Designing a minibinder against RaiA

A histidine flanked by isoleucines and lysines marks the binding site on a beta sheet of RaiA, the ribosome-associated translation inhibitor from a Candidatus Woesearchaeota archaeon. Facing it is a 67-residue minibinder with two helices. All structures and effects on binding described here come from computer prediction, not laboratory measurement.

Target sequence: MKTDEIKFVGMDLLNDVEKETINKLSTEYFDRIKRALNNLTEMIVITKIYGDTGKPDKRKKYDIHIKASSPNHIFTSTRAADWDIARTMHKACNECLAQIEHKLHTHDQRPKGLTRYPQRRRSHK

Starting binder: GEEEEEELLEEILELIEQMIDMVEFFLEAIEEIDSEDDREYAEELLAEIIAEYISIIYRKYLELASQ

Co-folded model of the target and the binder:
């Protein structure tokens, strides 16, 4: 899905194959994230590259951050780094999905403010 | 109640920390951009991201202040 709701930073550092990989995976995961977070307004994909891209035998390492936004919540993926760009993007998107699912499952059955199991761990702080 | 106020404050602090971390990563990514047009796009997007964080933080602060 090519939408104005997916924005990219750092794509100019990627070659054409890498760009195509990011675009394809972003579209596929945007649909999954939107189903998990039905009021999704924007997804931003930020790519950094480590390593010397001017040396042909030096291996690039990718670091991908994702920000998925709704009116009241922001979910971020900050820990995805790998030498394979597709694997990095998969890690980033799955981290983001896991955060969304955790937030929604924790609050599915109860209004905010009711006692919940995780809240007991924080009573001593 | 007091638990709700503490949870709300923790959410605000987490958002501030997330915003700072995102800004730092984004600025590092911007440094690698050679194209002036692409850099300008990224800077404008960063400003939008900060505004979004501030908007959510502010709404949670108003909720906390109404307690």

That histidine is the target's His65. Every swap below is made in the binder, and each mutant is built on the best design so far and compared with it.

Mutant 1. Problem: Does swapping phenylalanine 25 to leucine, in helix 1, leave binding unchanged? Solution: No, predicted binding goes up, and the swap is kept. The phenylalanine ring lies against target Ile46, Lys48, Asp63 and His65, while the smaller leucine retains only Ile46 and His65. Binder Met22 shifts from target Thr76 to Lys67, and binder Glu28 and Ala29 stop pressing on target Lys48. These sparser contacts do not explain the gain.

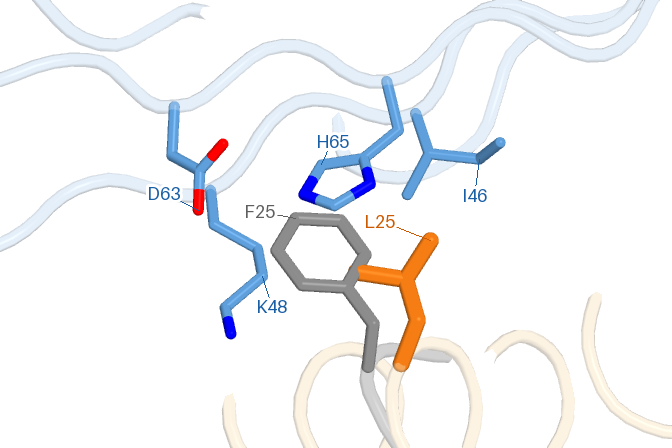
Phenylalanine 25 to leucine, with the old side chain gray, the new one orange, and target Ile46, Lys48, Asp63 and His65 blue. The close-ups each come from a single predicted structure, whose polar contacts are dashed; some don't hold up in repeat predictions, and the text doesn't count them.

Mutant 2. Problem: With glutamate 32 to methionine in helix 1 and lysine 60 to arginine in helix 2, is binding better, worse or the same? Solution: Better in the prediction, and both swaps carry forward. Glutamate touches target Leu13, whereas the flexible, nonpolar methionine also reaches Lys48 and Tyr50. Arginine turns a glancing contact with target Asn72 into a hydrogen bond to its backbone. Either swap could be responsible.

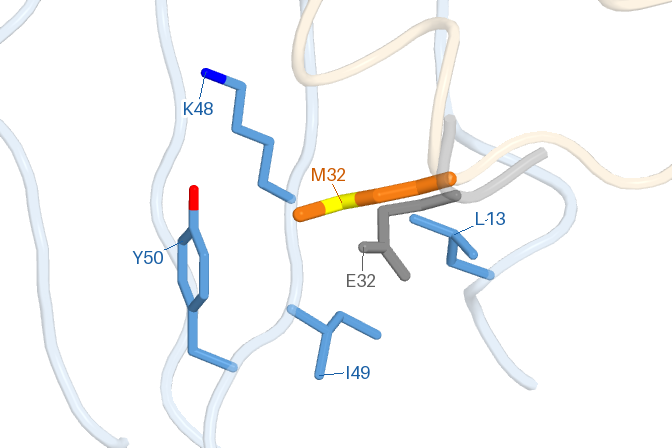
Glutamate 32 to methionine, beside target Leu13, Lys48, Ile49 and Tyr50.

Mutant 3. Problem: What would you expect glutamate 6 to tyrosine to do to binding strength, if anything? Solution: Probably nothing, as the prediction is about the same, and glutamate stays. Neither side chain makes lasting contact with the target from this spot early in helix 1.

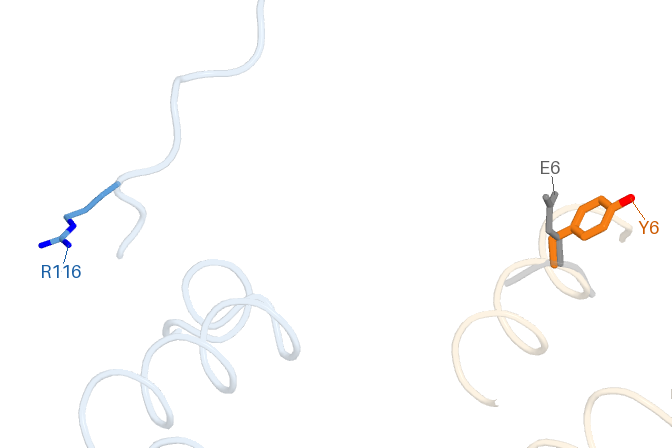
Glutamate 6 to tyrosine, shown with target Arg116.

Mutant 4. Problem: Do leucine 25 to phenylalanine, alanine 29 to valine, glutamate 52 to histidine and tyrosine 53 to phenylalanine together leave binding unchanged? Solution: No, modelled binding goes up, and all four are kept. In helix 1, the restored ring again covers target Ile46, Lys48, Asp63 and His65, and valine adds target Ile46 to alanine's contact with Lys48. In helix 2, histidine gives up glutamate's salt bridge to target Lys67 and hydrogen bond to Ser69, but hydrogen-bonds to Lys67 and the Ser70 backbone. It also removes a negative charge beside target Glu42. Binder Phe53 keeps target Ile74 and adds Lys67. Fuller packing and less repulsion may both help, though no swap can be credited alone.

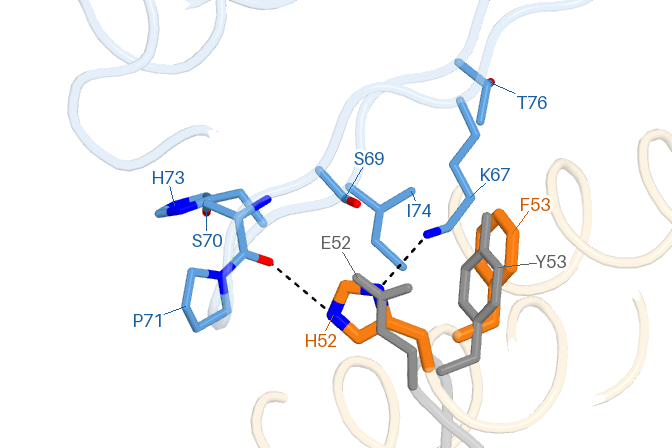
Glutamate 52 to histidine and tyrosine 53 to phenylalanine, near target Lys67, Ser69, Ser70 and Ile74.

Mutant 5. Problem: Is the mutant with glutamate 43 to lysine and isoleucine 54 to leucine better, worse or the same? Solution: About the same in predicted binding, so neither swap is kept. Both helix 2 positions lack a stable contact with the target, before and after.

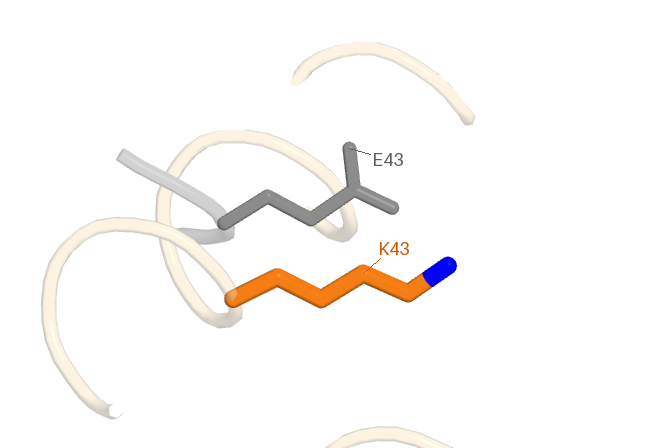
Glutamate 43 to lysine, with no target residue near enough to draw.

Mutant 6. Problem: What, if anything, should methionine 22 to isoleucine do to binding? Solution: Probably nothing, according to the model, and methionine stays. Both side chains rest on target His65 and Thr76 from helix 1, suggesting that either nonpolar shape fits.

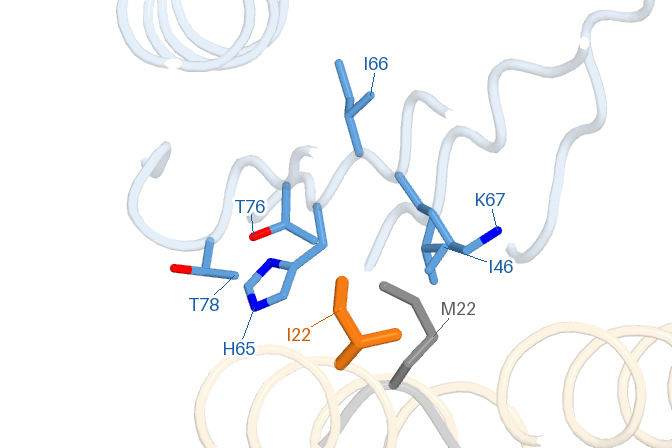
Methionine 22 to isoleucine, facing target Ile46, His65, Lys67 and Thr76.

Mutant 7. Problem: Does arginine 59 to methionine, late in helix 2, leave binding unchanged? Solution: Yes, computed binding is essentially unchanged, and the swap is set aside. Arginine hydrogen-bonds to target Asn72 and the Pro71 backbone, while methionine simply leans on Asn72. Those bonds may be worth little, or the new packing may compensate.

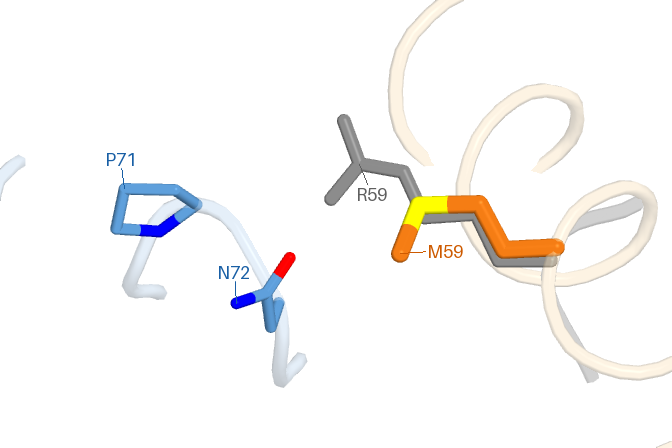
Arginine 59 to methionine, next to target Pro71 and Asn72.

Mutant 8. Problem: With glutamate 28 to tryptophan, histidine 52 to lysine and arginine 60 to threonine, is binding better, worse or the same? Solution: Far worse in the prediction, and all three are dropped. Tryptophan still touches target Lys48 from helix 1 but cannot form glutamate's salt bridge. The new lysine bonds to the backbone of target Ser70 and Pro71, but loses Ile74 and brings a positive charge toward Lys67. Threonine loses arginine's bond to target Asn72. Poorer charge matching is a plausible cause, but the three effects cannot be separated.

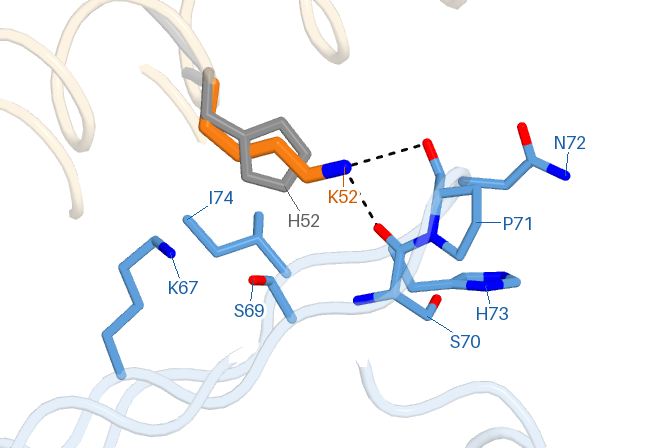
Histidine 52 to lysine near target Lys67, Ser70, Pro71 and Ile74, with the old binder overlaid on the new pose.

Mutant 9. Problem: What would you expect from leucine 45 to isoleucine together with arginine 59 to methionine? Solution: Probably no change, as predicted binding holds level, and neither is kept. In helix 2, isoleucine preserves leucine's contacts with target Lys7 and Ile44 and adds Val9. Methionine gives up arginine's hydrogen bonds and only grazes target Asn72.

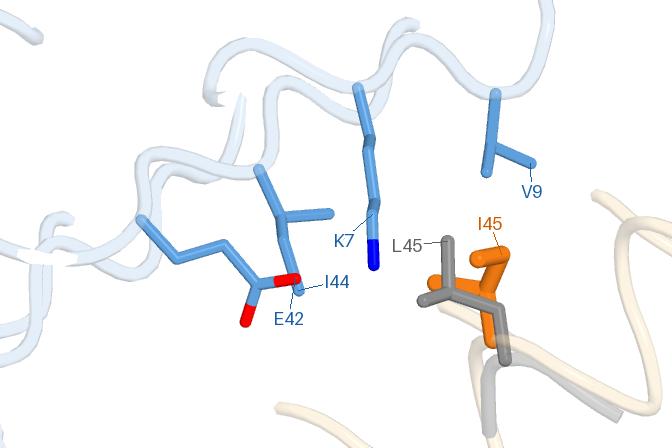
Leucine 45 to isoleucine, among target Lys7, Val9, Glu42 and Ile44.

Mutant 10. Problem: Do methionine 22 to serine, phenylalanine 25 to tyrosine and histidine 52 to glutamine leave binding unchanged? Solution: No, predicted binding goes down, and the mutant is discarded. The small serine loses target His65 and scarcely reaches Thr76. Tyrosine keeps the ring's contacts and adds hydrogen bonds to target Asp63. Glutamine bonds to target Glu42, Lys67 and Ser69 but leaves Ser70 and Ile74. The new polar bonds, which must compete with water, may fail to repay the lost packing.

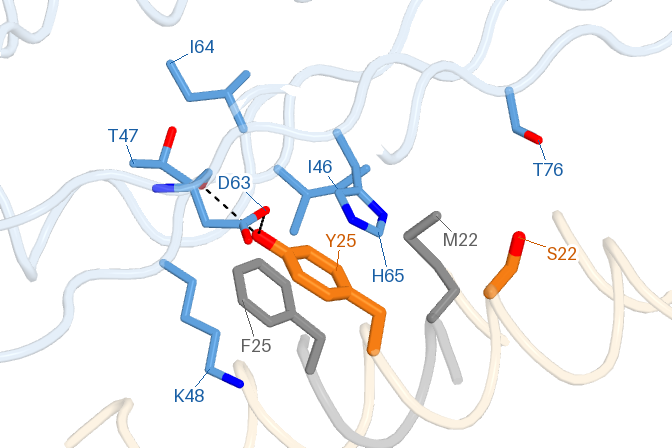
Phenylalanine 25 to tyrosine and methionine 22 to serine, with target Ile46, Lys48, Asp63, His65 and Thr76.

Mutant 11. Problem: Is phenylalanine 25 to leucine now better, worse or the same as the best design so far? Solution: Worse for modelled binding, so phenylalanine stays. Leucine touches target Ile46, Lys48 and His65 but misses Asp63, and binder Val29 loses its contact with target Ile46. The same swap is favored in mutant 1, so the preference apparently depends on the rest of the binder, perhaps on the altered neighbors at 29 and 32.

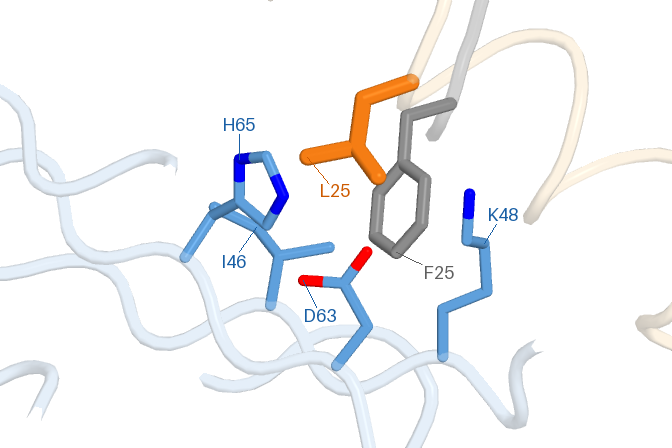
Phenylalanine 25 to leucine, opposite target Ile46, Lys48, Asp63 and His65.

Mutant 12. Problem: What is serine 35 to aspartate likely to do to binding? Solution: Probably nothing, with the prediction about level, and serine stays. The position lies in the loop between the helices, where neither residue steadily engages the target.

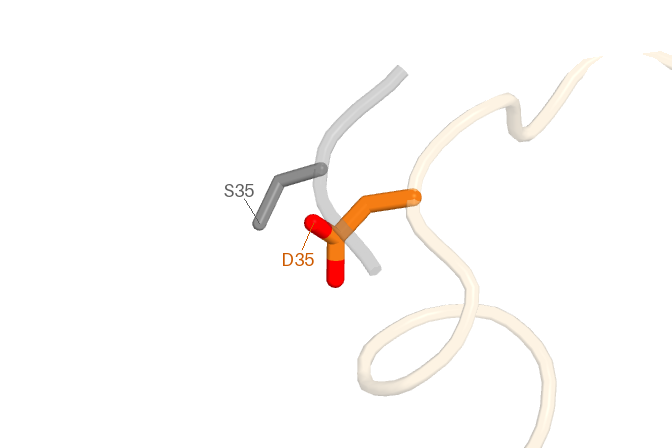
Serine 35 to aspartate, with no target residue within drawing range.

Mutant 13. Problem: Do methionine 32 to tryptophan, leucine 45 to phenylalanine and arginine 59 to methionine leave binding unchanged? Solution: No, computed binding falls sharply, and none is kept. Tryptophan holds target Leu13 but loses Lys48. Phenylalanine spreads beyond target Lys7 and Ile44 to Val9 and Glu42, and methionine again trades hydrogen bonds for contact with target Asn72. Since that last swap is neutral alone, suspicion falls on the two large rings, one or both of which may fit poorly against the sheet.

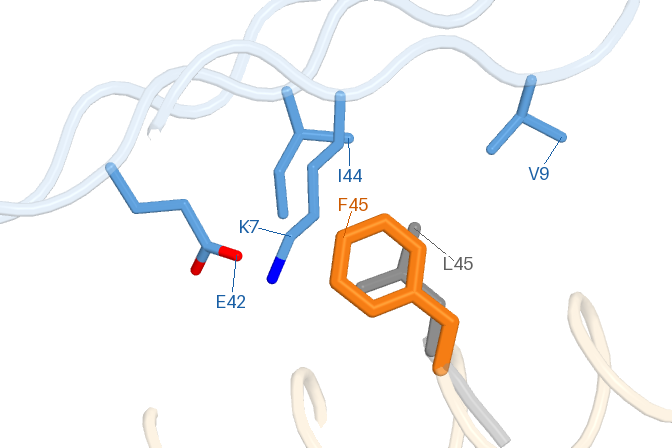
Leucine 45 to phenylalanine, beside target Lys7, Val9, Glu42 and Ile44.

Mutant 14. Problem: Is the aspartate 21 to asparagine mutant better, worse or the same? Solution: About the same by prediction, and aspartate stays. It only brushes target His65 and Thr78 from helix 1, and the uncharged asparagine makes no persistent contact, so the charge seems to matter little.

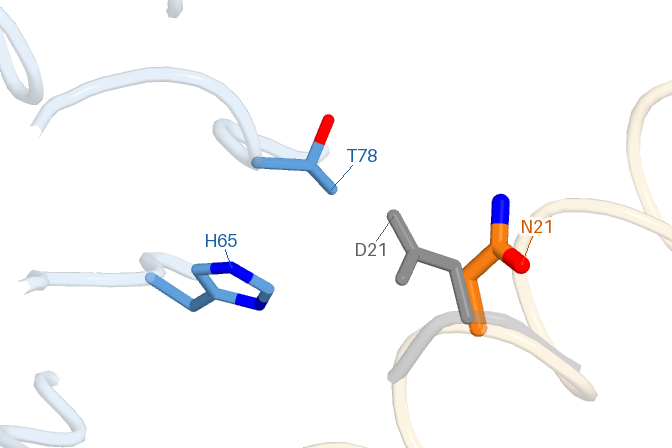
Aspartate 21 to asparagine, near target His65 and Thr78.

Mutant 15. Problem: What would you expect phenylalanine 25 to threonine, valine 29 to aspartate, histidine 52 to phenylalanine and arginine 60 to glutamine to do to binding? Solution: Probably weaken it greatly, the model predicts, and all four are dropped. The mutant cannot be placed reliably on the target, so its contacts are unknown. The swaps remove the ring over target His65, put a charge where valine meets target Ile46, and replace the side chains that hydrogen-bond to target Lys67, Ser70 and Asn72. Any of these could contribute.

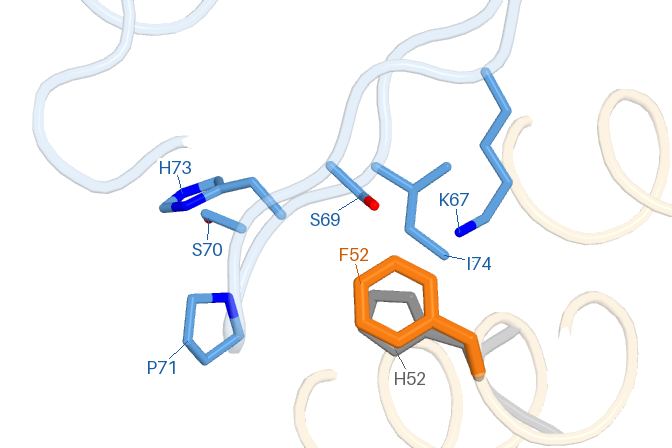
Histidine 52 to phenylalanine near target Lys67, Ser70 and Ile74, with the mutant overlaid on the earlier design's pose.

Mutant 16. Problem: Do phenylalanine 26 to valine, aspartate 38 to glutamine and arginine 59 to methionine leave binding unchanged? Solution: No, predicted binding goes up, and all three are kept. In helix 1, valine retains target Ile46 but releases Val9, which binder Val29 picks up. Early in helix 2, neutral glutamine rests against target Asp12, where aspartate sets like charges side by side. Methionine lies against target Asn72 without arginine's hydrogen bonds. As that swap is neutral alone, the gain may come from relieved repulsion, repacking around target Val9, or both.

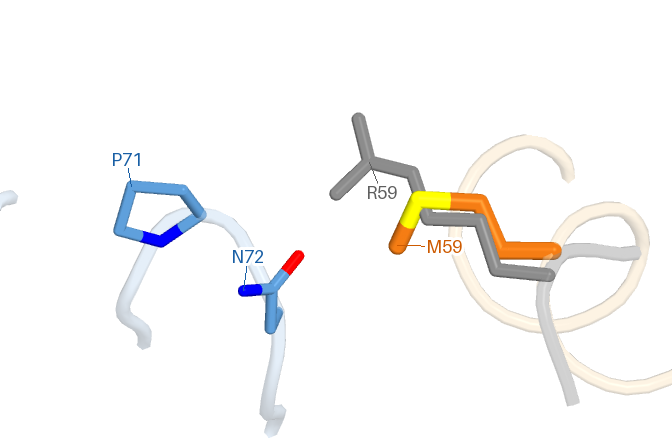
Arginine 59 to methionine, alongside target Pro71 and Asn72.

Mutant 16 is the best design overall. It is predicted to bind far better than the start, and its interface is modelled with confidence. It differs from the starting binder by Val26, Val29, Met32, Gln38, His52, Phe53, Met59 and Arg60.

Final binder: GEEEEEELLEEILELIEQMIDMVEFVLEVIEMIDSEDQREYAEELLAEIIAHFISIIYMRYLELASQ

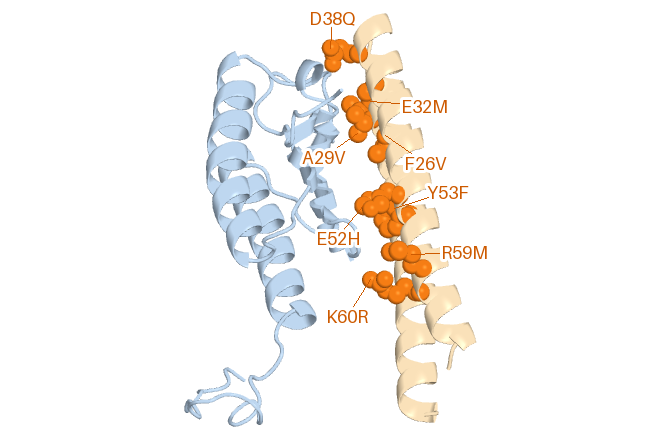
The final complex, with the target pale blue, the binder pale orange, and side chains that differ from the start as orange spheres.

The predictions favor a binder that covers this sheet with nonpolar side chains, mostly of moderate size. On helix 1, that means methionine or isoleucine at 22 against target His65 and Thr76, valines at 26 and 29 over target Ile46, and methionine at 32 by target Leu13. In the later setting, with binder Val29 and Met32 present, phenylalanine is preferred to leucine at 25. On helix 2, leucine or isoleucine at 45 joins binder Ile49 over target Ile44, while binder Phe53 and Ile56 cover target Ile74.

Around this core, the favored design keeps salt bridges from binder Glu11, Glu28 and Glu48 to target Lys103, Lys48 and Lys7, respectively. It replaces the acids at 38 and 52 that face target Asp12 and Glu42, and reaches the target backbone with binder His52 and Arg60. Positions 6, 21, 35, 43, 54 and 59 tolerate the swaps tried. The predictions disfavor combinations that put small polar residues at 22, 25 or 29, large rings at 28, 32 or 45, or lysine at 52, although each of these warnings rests on swaps made in groups.